Scientist: The target is a bacterial TOBE domain protein: MKTSARNQFEGKVVELIEGAVMTEVKVDVSDSVHVCATITNEGKEFLGLKVGDTVGAIIKASSIILSKSKLKTSARNNIQGSVSEVIRGAVNSEVKISIGNSVVCAVVTNESVDDLSIAKGDNIYAIFKASSVILVA

The starting binder is a nanobody, numbered sequentially along its chain: QLQLQESGPGLVKPSETLSLTCTVSGGSVRTKLIAWGWIRQPPGKGLEWIGHILSLPYTEYEPSLENRVTISVDTSKNQFSLKLSSVTAADTAVYYCARRQFMRDEDHRGQGTLVTVSS

Here is the predicted structure of the unmutated complex.
Amino acid sequence: MKTSARNQFEGKVVELIEGAVMTEVKVDVSDSVHVCATITNEGKEFLGLKVGDTVGAIIKASSIILSKSKLKTSARNNIQGSVSEVIRGAVNSEVKISIGNSVVCAVVTNESVDDLSIAKGDNIYAIFKASSVILVA
Amino acid sequence: QLQLQESGPGLVKPSETLSLTCTVSGGSVRTKLIAWGWIRQPPGKGLEWIGHILSLPYTEYEPSLENRVTISVDTSKNQFSLKLSSVTAADTAVYYCARRQFMRDEDHRGQGTLVTVSS
Repeated sequence: MKTSARNQFEGKVVELIEGAVMTEVKVDVSDSVHVCATITNEGKEFLGLKVGDTVGAIIKASSIILSKSKLKTSARNNIQGSVSEVIRGAVNSEVKISIGNSVVCAVVTNESVDDLSIAKGDNIYAIFKASSVILVA
Repeated sequence: QLQLQESGPGLVKPSETLSLTCTVSGGSVRTKLIAWGWIRQPPGKGLEWIGHILSLPYTEYEPSLENRVTISVDTSKNQFSLKLSSVTAADTAVYYCARRQFMRDEDHRGQGTLVTVSS
């Protein structure tokens, strides 16, 4: 069931901010690590989401943008970690990142790894949009 | 006691759609953080994951089958189903329905049902 192309986290809903059509959900996935997701108001009601609920969060490895410096972006998730492994494939590389006690996998092109000189031990930021997070309950 | 029971035709003609249903008893398909899935074992081969559905309507499928597979849930009947279109002899297998807790490795599987694709 688990694949290297997806990141899965279990956590607790700590905040719900309802807008006109979308709800922003903040999920505490480990000490000091939060994941922000955006779902439709219909999806919030369908899942019955409340603060305190335990939920799953799924993020495609290909939806993660990597940066070696801290960038200010419109993406609500910008999480600092260190590179624990780089697995080079034919066209793309898997970059595994230690964030607290969790491991996050990003899939980026080999050219990106080379251009950014991504290597084991590097400080790195994983950046992804709240809309790229799939919540399950 | 949680039980999963596969049902459906044991013989399917090539190019048609294989359709199976899993009836859940002793539990609910609405249970949170559960993946409801399908696995198959072709003759002489190991188990192959087909796909699952987590927290309706989120589905994940084996990439090589993705364009032929649909997994869905009928909450009123406490069932979930598999449809595999455009079948060939390579789709002959024992098919199992399965329940797995989110982020856990253990499956609770049904007894399995043989589906043969033959003219």

Where do they meet?

Colleague: Mainly on the target's strands, around R6, Q8 to E10, T54 to I58, I134 and V136, plus its terminal A137 and helical F46. All three binder CDR loops take part. The structures and binding effects here, however plausible, are computed rather than measured.

Scientist: What happens to binding when the binder carries M103Q?

Colleague: Predicted binding deteriorates. M103, in CDR3, lies against target Q8, F9 and E10, and with glutamine no reliable pose emerges. The two are similar in length, so added polarity may be the problem.

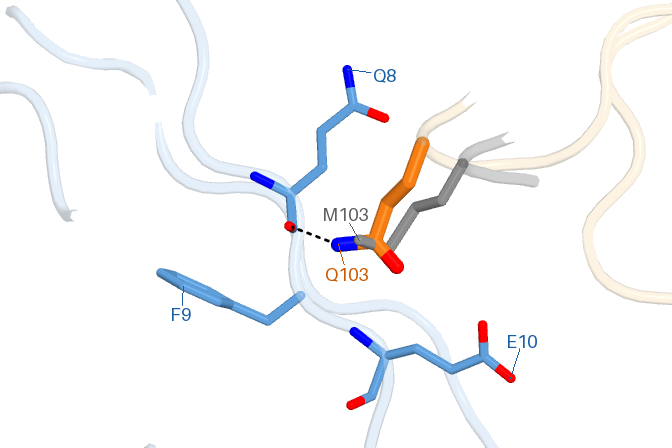
M103Q beside target Q8, F9 and E10, with the old side chain gray, the new one orange and target residues blue. These views use one predicted model apiece and draw its polar contacts as dashes; a bond that most other predictions lack is treated as absent in the text.

Scientist: Would Y58R with F102T make a stronger or weaker binder?

Colleague: Much weaker, by prediction, with no dependable pose. Y58 in CDR2 covers target I58 and I134, while F102 in CDR3 meets target Q8, G56, I58 and V136. Both rings leave a largely hydrophobic surface together, so I can't divide the blame.

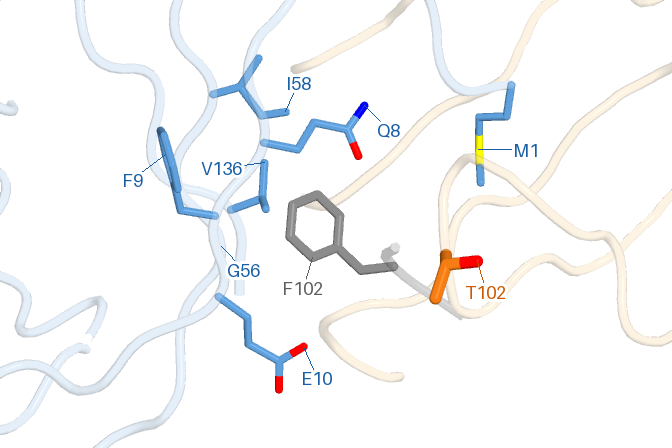
F102T laid onto the earlier pose, near target Q8, G56, I58 and V136.

Scientist: Briefly: F102Q alone and binding?

Colleague: It severely impairs predicted binding, leaving the placement uncertain. Target G56 has no side chain, which probably leaves room for a flat ring. Flexible, polar glutamine seems a poor substitute.

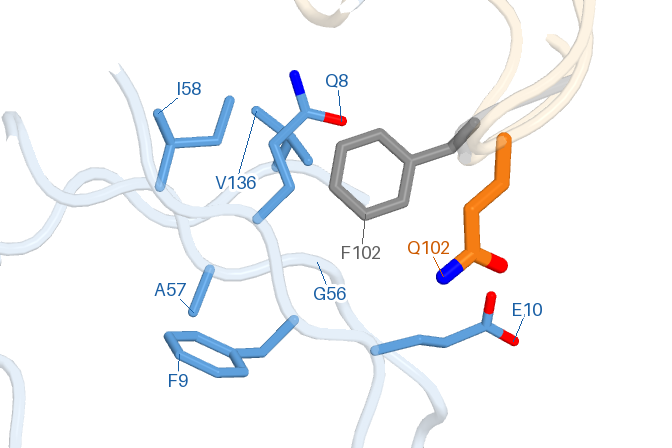
F102Q laid onto the earlier pose, near target Q8, G56, I58 and V136.

Scientist: Label M103V as gain, loss or neutral.

Colleague: A predicted loss, without a trustworthy pose. Valine is hydrophobic but short and branched, so it may not reach target Q8, F9 and E10 as methionine does.

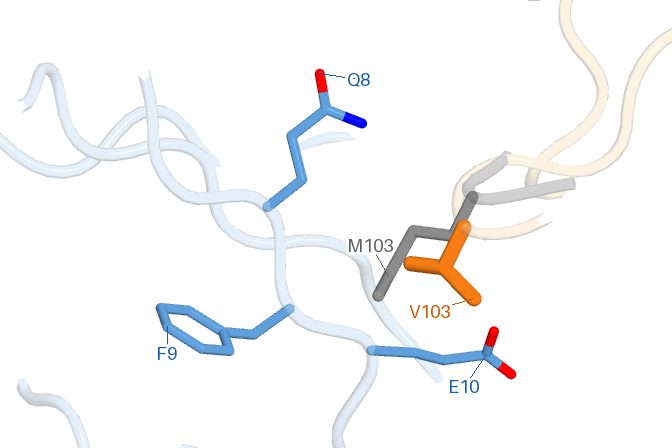
M103V beside target Q8, F9 and E10.

Scientist: Tell me plainly whether L56Y with E60N helps or harms.

Colleague: It harms predicted binding greatly, and the pose becomes uncertain. In CDR2, L56 touches target F46 and E60 forms a salt bridge with target R6. Tyrosine may be too bulky, and asparagine has no charge to pair, but this round can't separate those effects.

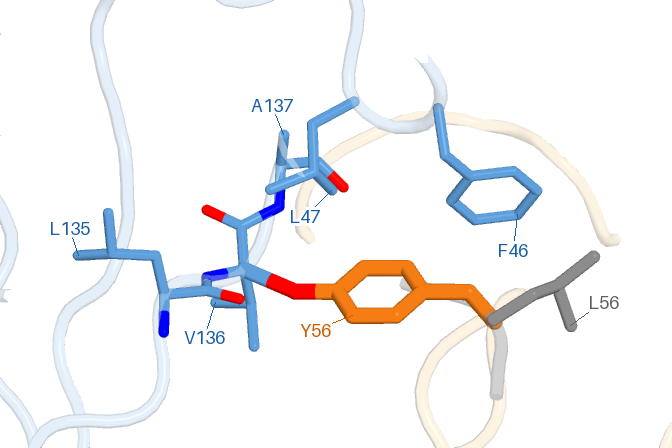
L56Y near target F46, L47 and V136.

Scientist: What happens with P57R?

Colleague: Predicted binding improves, making this the current lead. The CDR2 proline has no steady contact, whereas arginine rests against target F46. Binder L54 also gains target V136, while binder S55 and L56 lose target V136 and F46, respectively. The new contact or a loop freed from proline could explain it.

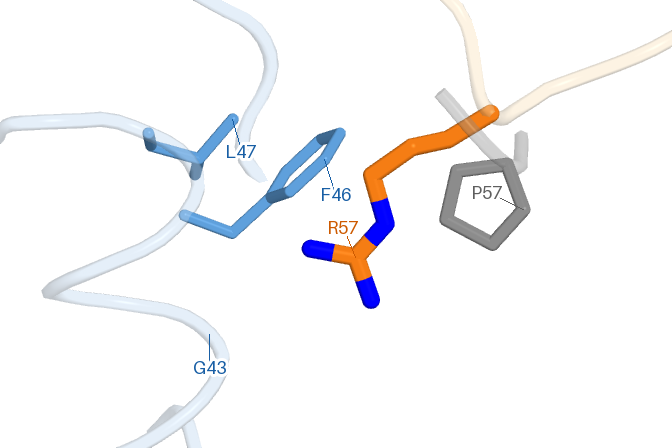
P57R near target G43, F46 and L47.

Scientist: If R57G and D105P are made on that lead, is it stronger or weaker?

Colleague: Stronger, as modelled, and both carry forward. Glycine gives up target F46, and CDR3 position 105 has no steady contact before or after, so the contacts don't explain it. Either mutation might alter loop shape.

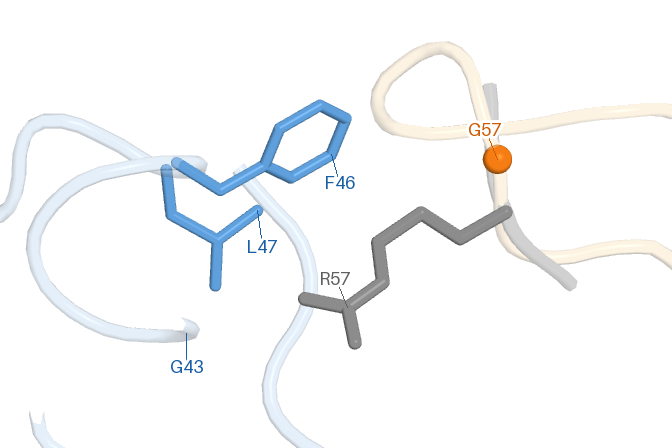
R57G near target G43, F46 and L47.

Scientist: Briefly: G57S with M103L?

Colleague: Essentially no predicted effect, so the current lead stays. Serine reaches target F46, leucine keeps methionine's contacts with target Q8, F9 and E10, and binder F102 loses target V136. Leucine looks tolerable here, though opposing effects could cancel.

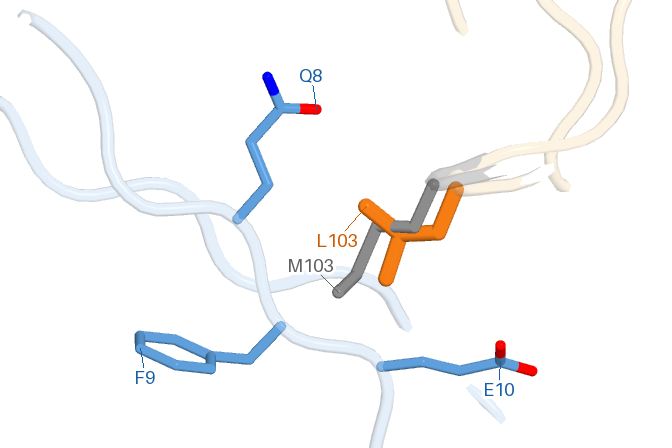
M103L beside target Q8, F9 and E10.

Scientist: Is A35Y with S55G a gain, a loss or neutral?

Colleague: A computed loss. In CDR1, tyrosine only grazes target Q8 and I58, where alanine makes no steady contact. In CDR2, glycine drops serine's hydrogen bond to the target's A137 backbone. Binder F102 gains target F9, but binder L33 loses target T54, and binder R104 loses its salt bridge to target E10. Either mutation could be responsible.

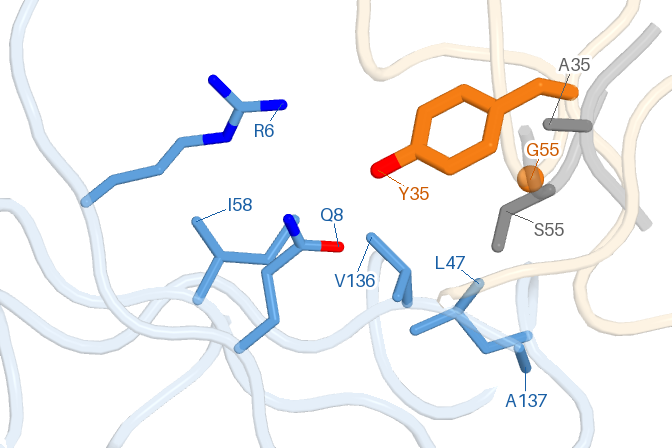
S55G and A35Y near target Q8, I58, V136 and A137.

Scientist: Plainly, does E106Y help or harm?

Colleague: Neither, really, in the prediction, and it isn't kept. Neither side chain at this CDR3 position steadily touches the target. Elsewhere, binder K32 pairs with target D53 and binder L56 regains target F46, while binder R104 parts from target E10.

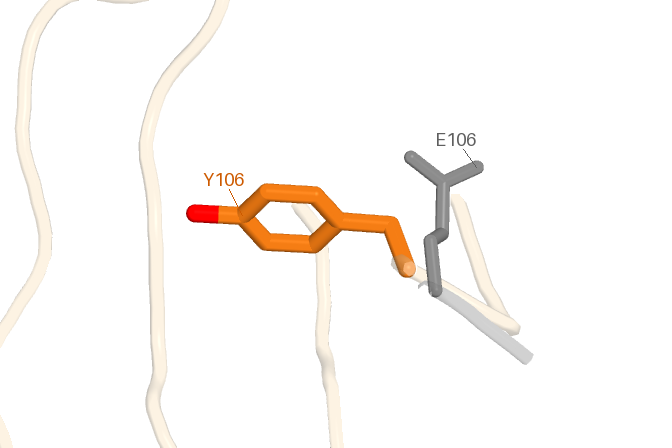
E106Y, with no target residue close enough to draw.

Scientist: What happens when the binder carries S55F?

Colleague: Binding is expected to deteriorate. The hydrogen bond to target A137 goes and the ring finds no steady contact, though binder L56 regains target F46. This lone mutation suggests that a small hydrogen-bond donor suits the position.

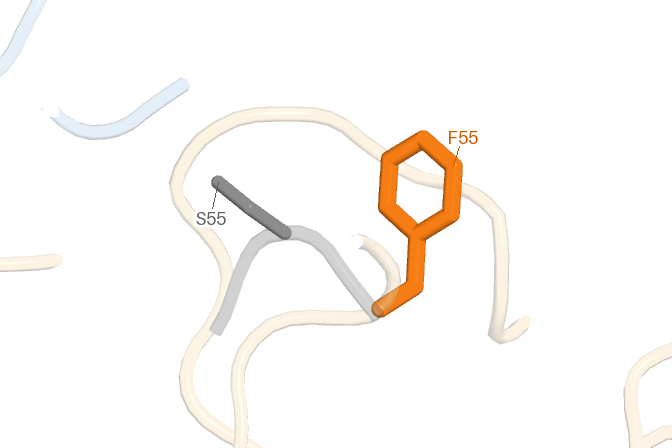
S55F, with the old binder laid onto the new pose and no target residue close enough to draw.

Scientist: Would you call S55W with R104Y stronger or weaker?

Colleague: Far weaker, by prediction, with no convincing pose. Bulky tryptophan replaces the serine bonded to target A137, and tyrosine removes the CDR3 charge paired with target E10. Both could contribute.

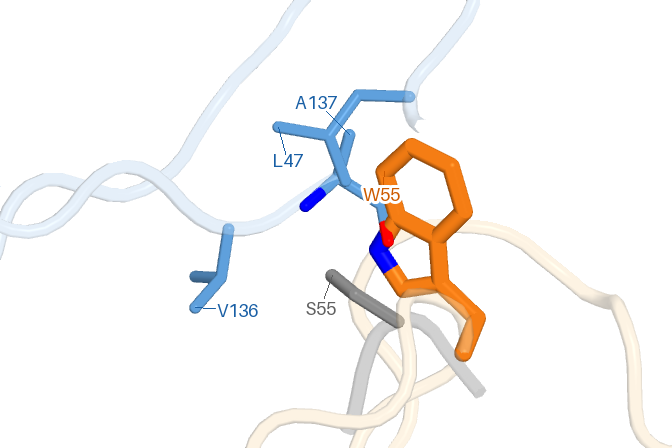
S55W laid onto the earlier pose, near target L47, V136 and A137.

Scientist: Briefly: Y58D and binding?

Colleague: It sharply impairs modelled binding. In the current lead, tyrosine hydrogen-bonds to target R6 and covers target I58, I134 and V136. Aspartate makes a salt bridge with that arginine, and binder L56 regains target F46, but the ring's packing disappears. A charge pair apparently can't replace that hydrophobic coverage.

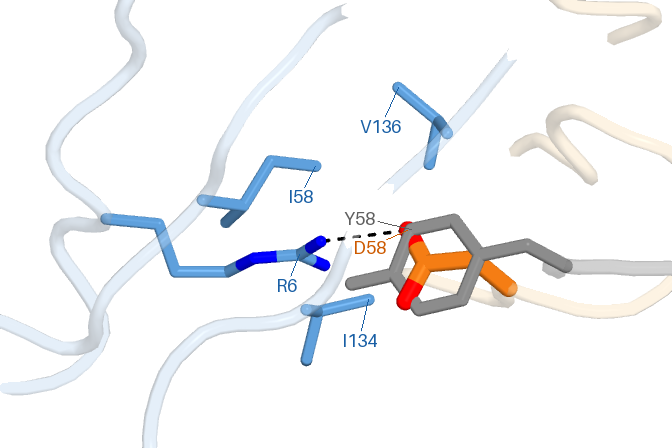
Y58D near target R6, I58, I134 and V136.

Scientist: Label L54I with G57R: gain, loss or neutral?

Colleague: A predicted gain, and it becomes the current lead. In CDR2, isoleucine keeps leucine's contact with target V136. Unlike glycine, arginine lies along target F46 and forms a salt bridge with target E42, while binder L56 also meets that ring. A long chain with a positive tip plausibly suits this helix, though isoleucine may share the credit.

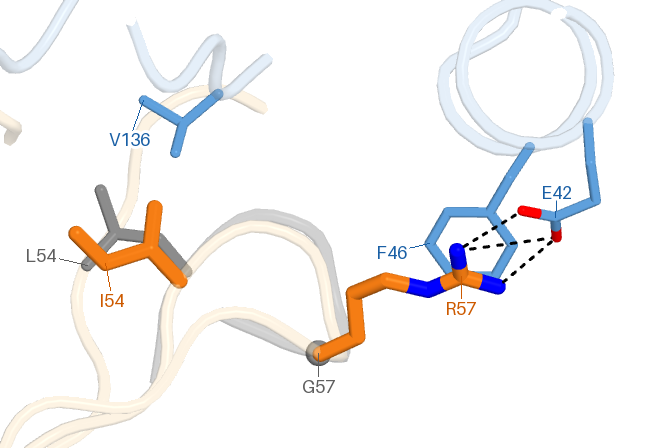
G57R and L54I near target E42, F46 and V136.

Scientist: Tell me whether R57N with M103L helps or harms that lead.

Colleague: It harms computed binding. Asparagine still touches target F46 but loses the bridge to target E42, while leucine retains target Q8, F9 and E10. Since leucine seems tolerated alongside G57S, I suspect the lost charge, but neither mutation is tested alone.

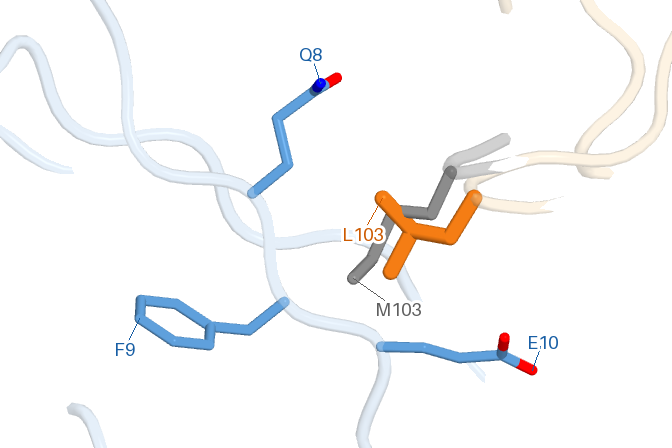
M103L beside target Q8, F9 and E10.

Scientist: What happens with L33D and F102D?

Colleague: Predicted binding deteriorates badly, with no reliable placement. L33, in CDR1, nestles against target T54, V55, V136 and A137, sharing a backbone hydrogen bond with the last. Burying a charge there, or where binder F102 covers target G56 and I58, is probably costly. F102 is sensitive by itself, so L33's share is unclear.

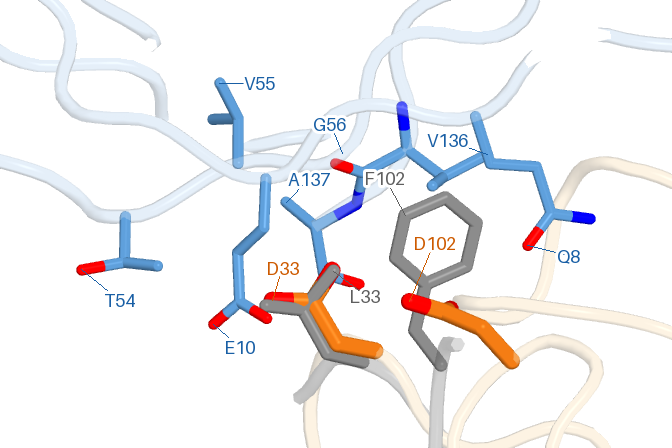
F102D and L33D laid onto the earlier pose, near target Q8, T54, G56, V136 and A137.

Scientist: With R57K and F102K, stronger or weaker?

Colleague: Much weaker in the prediction, and the pose is unresolved. Lysine at 57 keeps the charge that pairs with target E42, but at 102 it replaces a ring beside target I58 and V136 with a charged chain. That is the likelier cause, judging from F102Q.

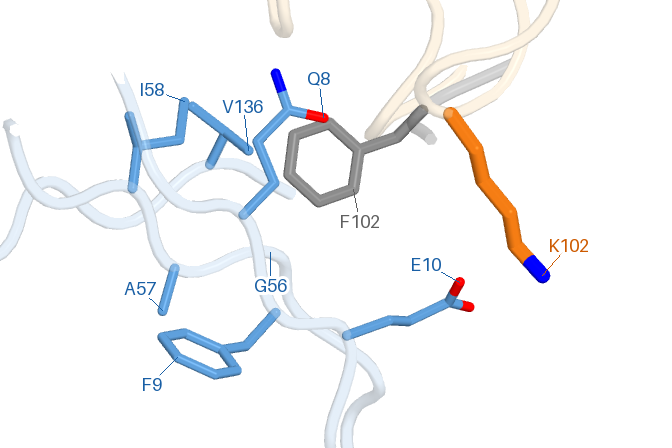
F102K laid onto the earlier pose, near target Q8, G56, I58 and V136.

Scientist: Which design ranks highest overall?

Colleague: The one differing from the start by L54I, P57R and D105P. It ranks far above the start, with a confidently predicted interface: QLQLQESGPGLVKPSETLSLTCTVSGGSVRTKLIAWGWIRQPPGKGLEWIGHIISLRYTEYEPSLENRVTISVDTSKNQFSLKLSSVTAADTAVYYCARRQFMRPEDHRGQGTLVTVSS

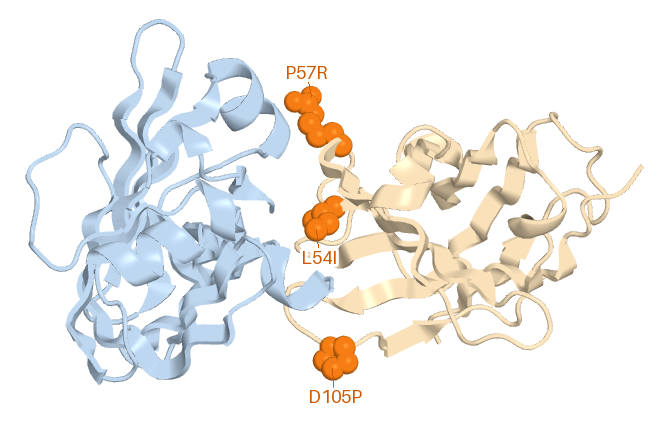
The whole final complex, with the target pale blue, the binder pale orange and the side chains of L54I, P57R and D105P as orange spheres.

Scientist: So what does this target want from a binder?

Colleague: The predictions favor aromatic rings at binder 58 and 102, covering the hydrophobic patch around target I58 and V136. Beside them, they favor a long, nonpolar side chain at binder 103, methionine or possibly leucine. Binder L33 and I54 extend the hydrophobic contact, though their separate contributions are untested.

Around that core, the favored design has small S55 bonding to the target's A137 backbone, L56 and R57 against target F46, R57 paired with target E42, and E60 paired with target R6. Its P105 makes no steady contact, and any benefit from it remains an inference.

The predictions argue against polar or charged replacements for the two rings, bulk at binder 55, and valine or glutamine at binder 103. They favor salt bridges that accompany the hydrophobic packing over one gained at its expense.